Antibody substitutions against an RNA-binding S4 domain-containing protein

The target was an RNA-binding S4 domain-containing protein from Flavobacteriia: MDKKNFKLKEGQPYITLNNLLQVVGIAQTGGHAKIIIQNEEVLVNGLVETRIRNKLVIGDVINTNNIQIEIE

The starting antibody Fv, numbered sequentially along each chain, was: VH: QVQLVQSGAEVKKPGASVKVSCKAFGYTFTDGQMHWVRQAPGQGLEWVGWILLRSGKTKYAQKFQGRVTMTRDTSISTAYMELSRLRSDDTAVYYCAREIRDDYGKPTFVWGQGTMVTVSS VL: DIQMTQSPSSVSASVGDRVTIACRASQDILKLLNWYQQRPGKAPQLLIYAASNLQSGVPSRFSGSGSGTDFTLTINSLQPEDFATYYCQQLYNNKWTFGGGTKLEIK

This is the structural model for those sequences.
Amino acid sequence: MDKKNFKLKEGQPYITLNNLLQVVGIAQTGGHAKIIIQNEEVLVNGLVETRIRNKLVIGDVINTNNIQIEIE
Amino acid sequence: QVQLVQSGAEVKKPGASVKVSCKAFGYTFTDGQMHWVRQAPGQGLEWVGWILLRSGKTKYAQKFQGRVTMTRDTSISTAYMELSRLRSDDTAVYYCAREIRDDYGKPTFVWGQGTMVTVSS
Amino acid sequence: DIQMTQSPSSVSASVGDRVTIACRASQDILKLLNWYQQRPGKAPQLLIYAASNLQSGVPSRFSGSGSGTDFTLTINSLQPEDFATYYCQQLYNNKWTFGGGTKLEIK
Repeated sequence: MDKKNFKLKEGQPYITLNNLLQVVGIAQTGGHAKIIIQNEEVLVNGLVETRIRNKLVIGDVINTNNIQIEIE
Repeated sequence: QVQLVQSGAEVKKPGASVKVSCKAFGYTFTDGQMHWVRQAPGQGLEWVGWILLRSGKTKYAQKFQGRVTMTRDTSISTAYMELSRLRSDDTAVYYCAREIRDDYGKPTFVWGQGTMVTVSS
Repeated sequence: DIQMTQSPSSVSASVGDRVTIACRASQDILKLLNWYQQRPGKAPQLLIYAASNLQSGVPSRFSGSGSGTDFTLTINSLQPEDFATYYCQQLYNNKWTFGGGTKLEIK
């Protein structure tokens, strides 16, 4: 399992789940991110997340595609 | 306000089945998963399993595999847990519970009020 | 599967005291640990999520700390309404595991 951190920009209170998946390269497009999320392939803090635009904040842990991402 | 409302208390004989319902209010029902947890009198909390509310996929604790079935009816925002071949040590309060998130991404965990299931001869 | 060991199983304390309750996970669970308060005859209520985040409406005398395998819940200046049983819960592996509980009795 690959572990990585994603740092929010200064003054940025969150990133949405679909945007996170695109920025980190797990999804190629917004449509690809939507498919991954709605196929129940993403955990947020150990729970399946199906809300495409779920707001991720500092301390959230995302698991998908054998990658673990911590928001910082 | 988000709320989970469970069906009423049940008294069953050994060998019977029970089906507990959990109706959701004030939140989009199909987003995420519903967990079931039980608590025998005077004992701690014991996880039974979960159901993914959109797909209906389930995961059960090994102890309950083969005796528990979790389902949902999305048209009435209701989840169900059925436990079969009941025995006296299945006497417990059964809870449904789920994670929800507010508009800012902050989670909370909402629990039903509990359903007492008593198994006695 | 992940085991959660919670201690002590019970504690007796006076109003105004500081109480600390511990949970230990059998493996690294990051910060994916909740603390609940359960009053007799009631469903559990969330106090702390993600090890250290105070749920809205929970008094500031409650705090949580830890990450990895060792976690604590602290109640500063214990109040009469804090008489309850407390549970930790891990969420790391999309299965819930609860600690055995700590019954807090007020002298």

Every structure and binding effect described here was predicted by computation, not measured.

The first step combined heavy-chain R54->G and D103->Q. The arginine had only grazed target E40 and T50, and the aspartate target K55. Carrying both, the antibody was predicted to bind about as well as the starting design, which remained the baseline. Glycine made no steady contact and glutamine still grazed K55, suggesting that neither original side chain contributed much.

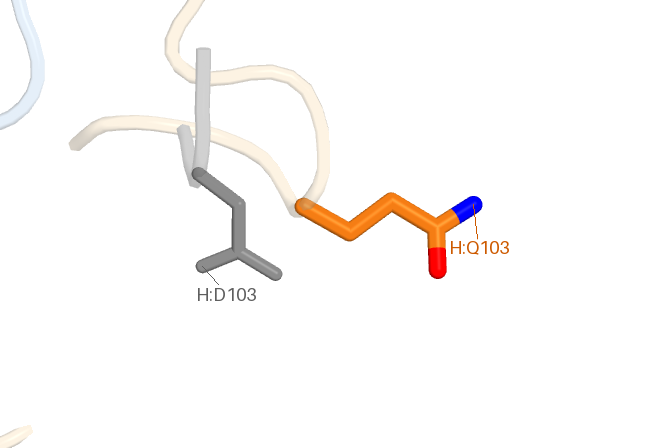
Heavy-chain D103->Q, old binder overlaid on the new pose, with the old side chain gray, the new orange, and no target residue (otherwise blue) near enough to draw. These views use one predicted model apiece and draw its polar contacts as dashes; the text goes by what most predictions agree on, which may be fewer bonds.

Heavy-chain D31->S came with light-chain N94->Y. D31 had rested against target R51, while N94 lay against target L43 and shared a backbone hydrogen bond with target G46. The computed verdict was destabilizing for binding. Serine kept the R51 contact and tyrosine the backbone bond, so the lost L43 packing was a plausible cause.

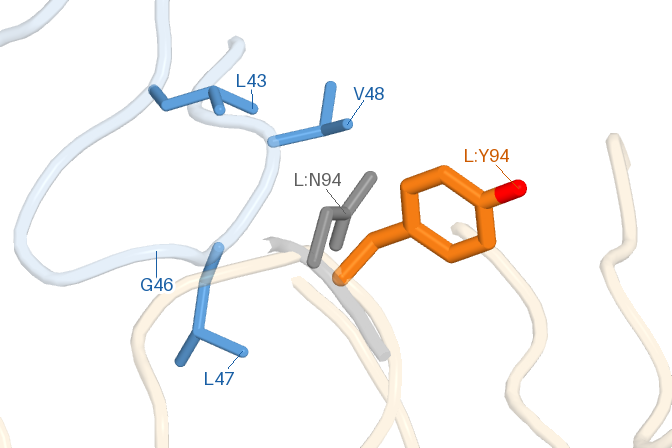
Light-chain N94->Y with target L43, G46, L47 and V48.

Heavy-chain D31->Y and R101->Q replaced two neighbors of target R51. R101 had sat near that like charge while forming a salt bridge with target D60. Against the baseline, the variant lost on predicted affinity. It had no reliable pose, and neither substitution could be singled out.

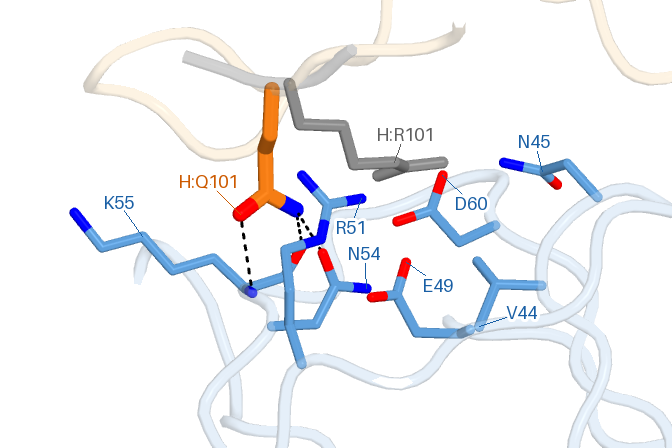
Heavy-chain R101->Q with target residues including R51 and D60.

Heavy-chain G32->N and R54->S altered residues that had skimmed target V48 and E40, respectively, as well as T50. The pair left expected affinity about as it was. Asparagine brushed target V48 through R51, serine made no steady contact, and heavy-chain Q33 lost its hydrogen bond to the V48 backbone, apparently at little net cost.

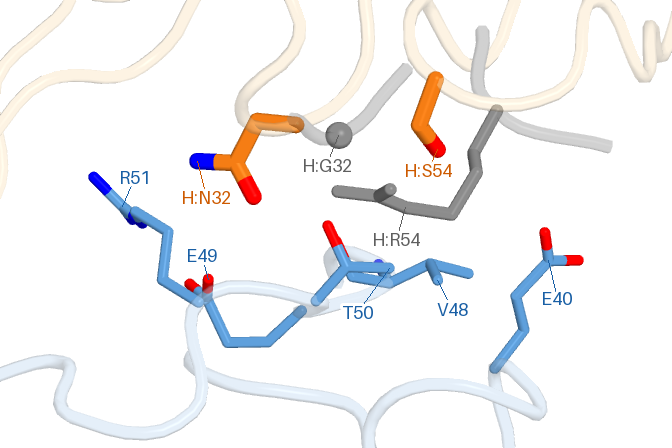
Heavy-chain G32->N and R54->S with target E40 and V48 through R51.

Heavy-chain R101->A changed only the salt-bridge partner of target D60. With alanine, the antibody was predicted to be a far weaker binder. No dependable pose emerged, but the arginine's contacts seemed to outweigh any repulsion from target R51.

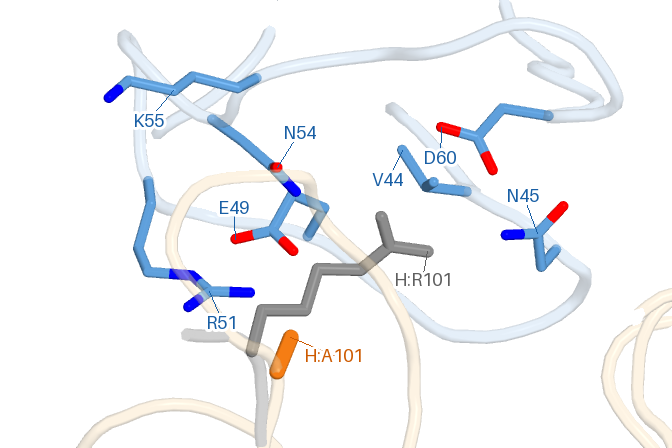
Heavy-chain R101->A with target residues including E49, R51 and D60.

Heavy-chain L52->Y accompanied light-chain K31->R. The leucine had lain against target E40 and V48; the lysine had no steady contact. The modelled effect was stabilizing for binding, and this variant became the baseline. Tyrosine covered the same residues and arginine stayed free, while heavy-chain Y27 lost its hydrogen bond to target R51 and light-chain L91 its packing against target L47. The broader ring may have fitted better, though its effect was not isolated.

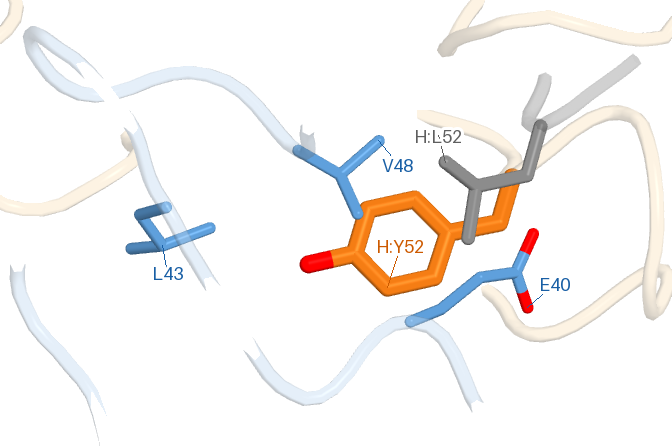
Heavy-chain L52->Y with target E40, L43 and V48.

Light-chain L91->M and N94->G followed. L91 had grazed target N45 and G46, and N94 had leaned on target L43. The variant trailed the baseline in predicted affinity. Methionine reached target L47, and heavy-chain W50 and Y52 gained contacts with target V48 and T50, respectively, but glycine scarcely met L43. That loss, or a floppier loop, may have outweighed the gains.

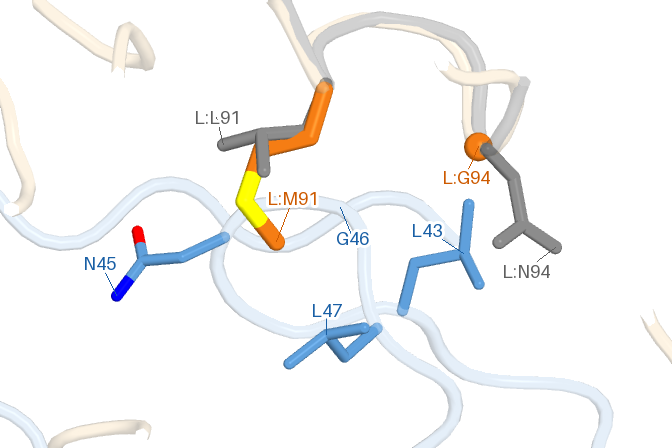
Light-chain L91->M and N94->G with target L43, N45, G46 and L47.

Heavy-chain Y52->F removed the hydroxyl from the ring lying against target E40 and V48. This sharply weakened predicted affinity and left the pose uncertain. The hydroxyl therefore seemed important, although the baseline's contacts did not show why.

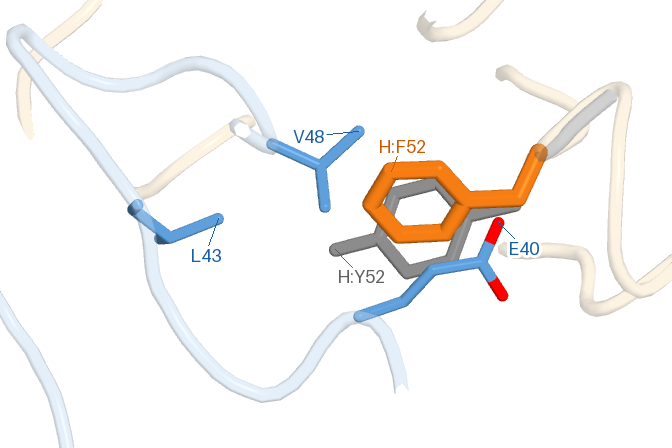
Heavy-chain Y52->F overlaid on the earlier pose, with target E40, L43 and V48.

Heavy-chain R101->Y replaced an arginine that now lay against target V44, hydrogen-bonded to its backbone, and reached target R51 through its own backbone. Carrying tyrosine, the antibody was expected to bind far more weakly. It could not be placed reliably; aromatic bulk was apparently no substitute for a flexible, charged donor.

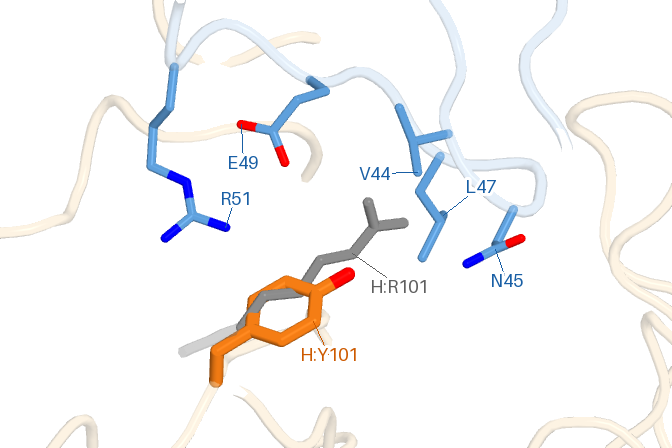
Heavy-chain R101->Y overlaid on the earlier pose, with target residues including V44, E49 and R51.

Light-chain N53->F and N93->L changed two residues without steady target contacts. The computed verdict was strongly stabilizing for binding, and both entered the baseline. F53 remained unengaged, whereas L93 settled against target N63 and light-chain L30 gained packing against target E70. Added burial at this edge was a likely reason, though the substitutions were not separated.

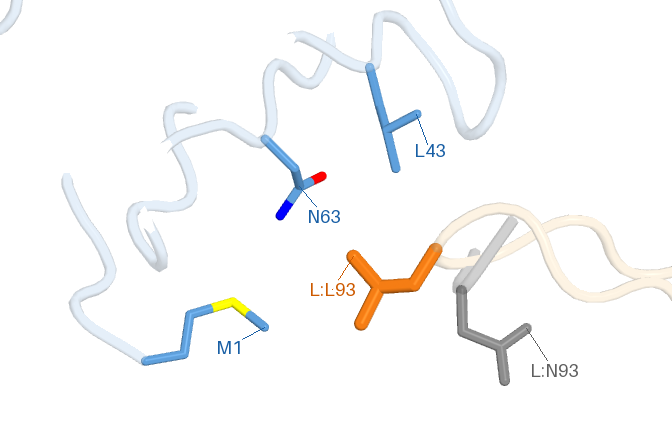
Light-chain N93->L with target M1, L43 and N63.

Heavy-chain S55->H was paired with light-chain Y92->F. The serine had hydrogen-bonded to target E40 through both side chain and backbone; the tyrosine had touched and hydrogen-bonded to target Q68. Against the baseline, the variant lost heavily on predicted affinity and had no trustworthy pose. Losing either hydroxyl, or crowding by histidine, could have been responsible.

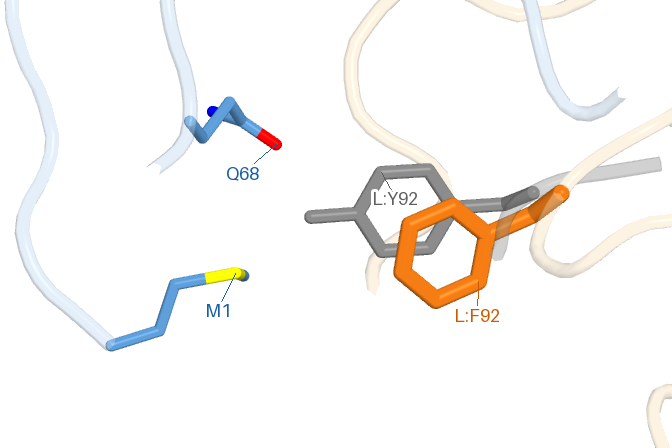
Light-chain Y92->F with target M1 and Q68.

Heavy-chain E99->Y replaced a glutamate resting on target L47. The substitution greatly reduced modelled affinity. Tyrosine contacted target L47 and V48 and bonded to the V48 backbone, and light-chain R31 bonded to the target G59 backbone. However, heavy-chain R101 lost its packing against target V44 and neared the positive target R51, while light-chain L30 slipped off target E70. The ring probably won its contacts by disturbing others.

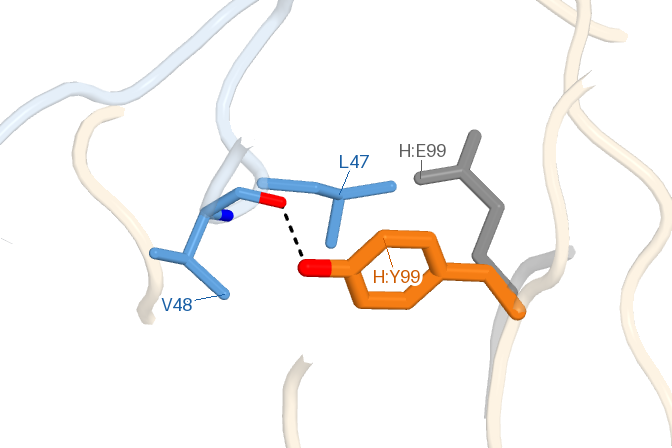
Heavy-chain E99->Y with target L47 and V48.

Heavy-chain G105->N added a side chain where CDR-H3 had only skimmed target R51 and N54. With asparagine, the antibody was predicted to be a stronger binder and became the baseline. N105 hydrogen-bonded to target R51, N54, D60 and the K55 backbone. An amide both donates and accepts hydrogen bonds, which likely suited this patch of mixed charge.

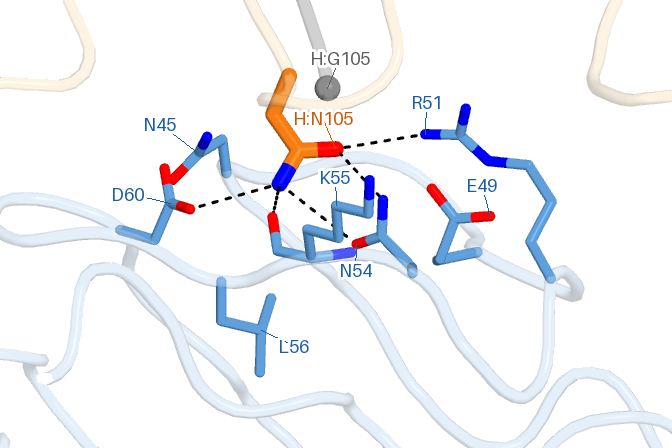
Heavy-chain G105->N with target residues including R51, N54, K55 and D60.

The next step joined heavy-chain Y104->L and light-chain L93->H. Y104 had spanned target Y14, K55 and V57, and L93 had met target M1 and N63. The computed effect was destabilizing for binding. Histidine kept both contacts and added a hydrogen bond to N63, but leucine retained only K55, pointing to lost aromatic coverage as the likelier cause.

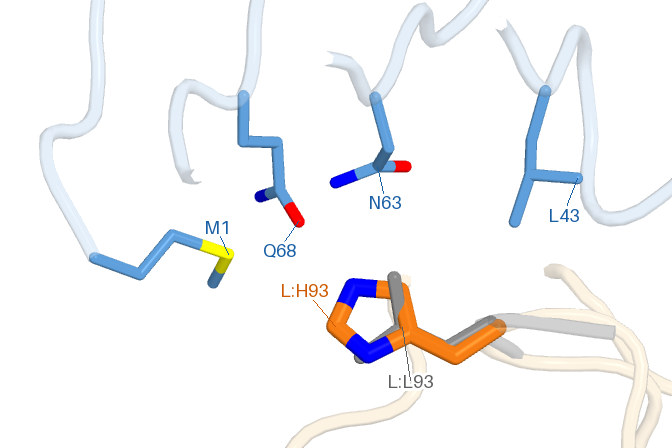
Light-chain L93->H with target M1, L43, N63 and Q68.

Heavy-chain Y104->G and N105->G replaced that same ring and the amide bonded around target R51 and D60. The variant fell behind the baseline on predicted affinity. G104 had no steady contact, G105 merely grazed target K55, and heavy-chain D102 lost its backbone bond to R51. New contacts from heavy-chain Y27, D31 and H35 apparently could not compensate.

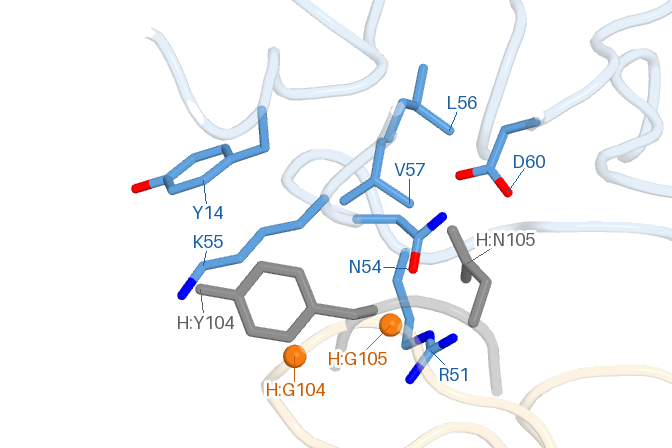
Heavy-chain Y104->G and N105->G with target residues including Y14, R51, K55, V57 and D60.

Light-chain L30->N altered a residue lying across target V61 and E70. Expected affinity stayed about level, and the baseline kept leucine. Asparagine held the V61 contact and hydrogen-bonded to E70, while light-chain Y92 reached target M1, suggesting an even trade.

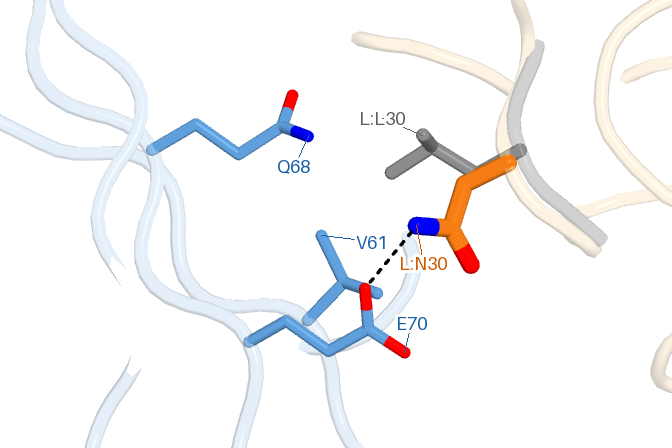
Light-chain L30->N with target V61, Q68 and E70.

Heavy-chain R101->M came with light-chain N94->V. R101, still near target R51, had bonded to the target V44 backbone and formed a salt bridge with target E49; N94 had engaged target L43 and G46. Carrying both substitutions, the antibody was predicted to bind far more weakly, with no settled pose. Methionine's inability to replace those polar bonds was a plausible cause, though valine may have contributed.

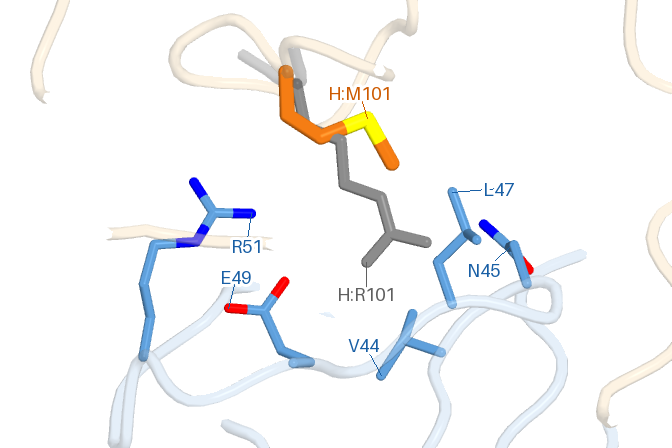
Heavy-chain R101->M overlaid on the earlier pose, with target residues including V44, E49 and R51.

Heavy-chain D103->I replaced an aspartate that had brushed target R51, N54 and K55. The computed verdict was neutral for binding, and the baseline stood. Isoleucine lay against K55 and shared a backbone hydrogen bond with it, and heavy-chain R101 met target N45. The contacts did not explain why no gain followed.

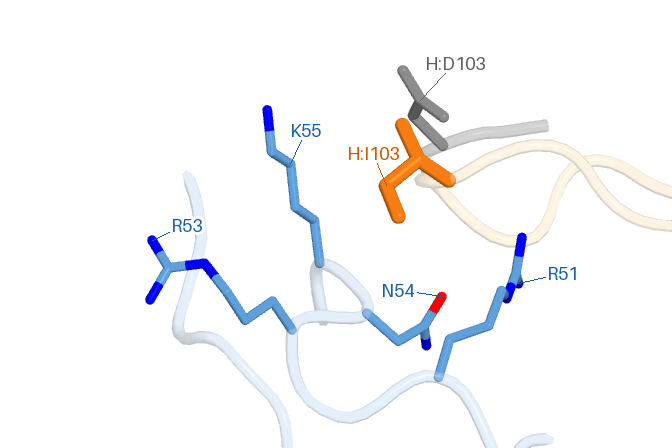
Heavy-chain D103->I with target R51, R53, N54 and K55.

The best design overall carried heavy-chain L52->Y and G105->N with light-chain K31->R, N53->F and N93->L. It had a confidently modelled interface and was predicted to bind far better than the start.

Its sequence was: VH: QVQLVQSGAEVKKPGASVKVSCKAFGYTFTDGQMHWVRQAPGQGLEWVGWIYLRSGKTKYAQKFQGRVTMTRDTSISTAYMELSRLRSDDTAVYYCAREIRDDYNKPTFVWGQGTMVTVSS VL: DIQMTQSPSSVSASVGDRVTIACRASQDILRLLNWYQQRPGKAPQLLIYAASFLQSGVPSRFSGSGSGTDFTLTINSLQPEDFATYYCQQLYLNKWTFGGGTKLEIK

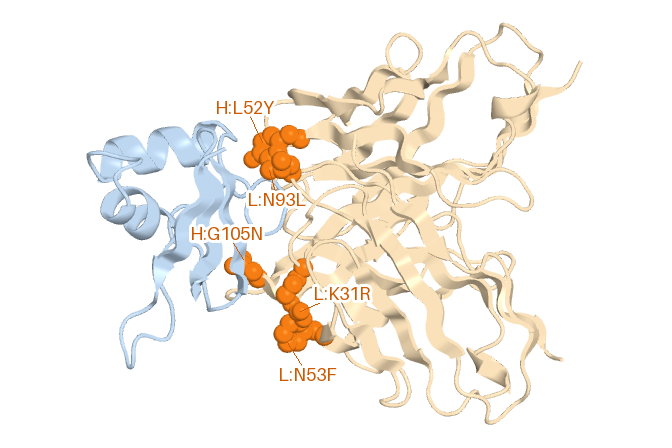
The final complex, target pale blue and antibody pale orange, with side chains that differ from the start as orange spheres.

The predictions favored a heavy chain with arginine at 101 for target E49 and the V44 backbone, tyrosine at 104 across target Y14, K55 and V57, and asparagine at 105 for target R51, N54 and D60. They also favored hydroxyls: heavy-chain Y52 ultimately bonded to target T50, while heavy-chain S55 and light-chain Y92, tested only together, bonded to target E40 and Q68. On the light chain, they favored leucine at 93 against target M1 and N63, and asparagine at 94 against target L43, although both rested on paired substitutions.

Heavy-chain positions 54 and 103 and light-chain position 30 tolerated the changes tried. The predictions disfavored replacing heavy-chain R101, removing the hydroxyl of heavy-chain Y52, trimming heavy-chain positions 104 and 105 to glycine, and putting tyrosine at heavy-chain position 99, where new contacts came with the loss of established ones.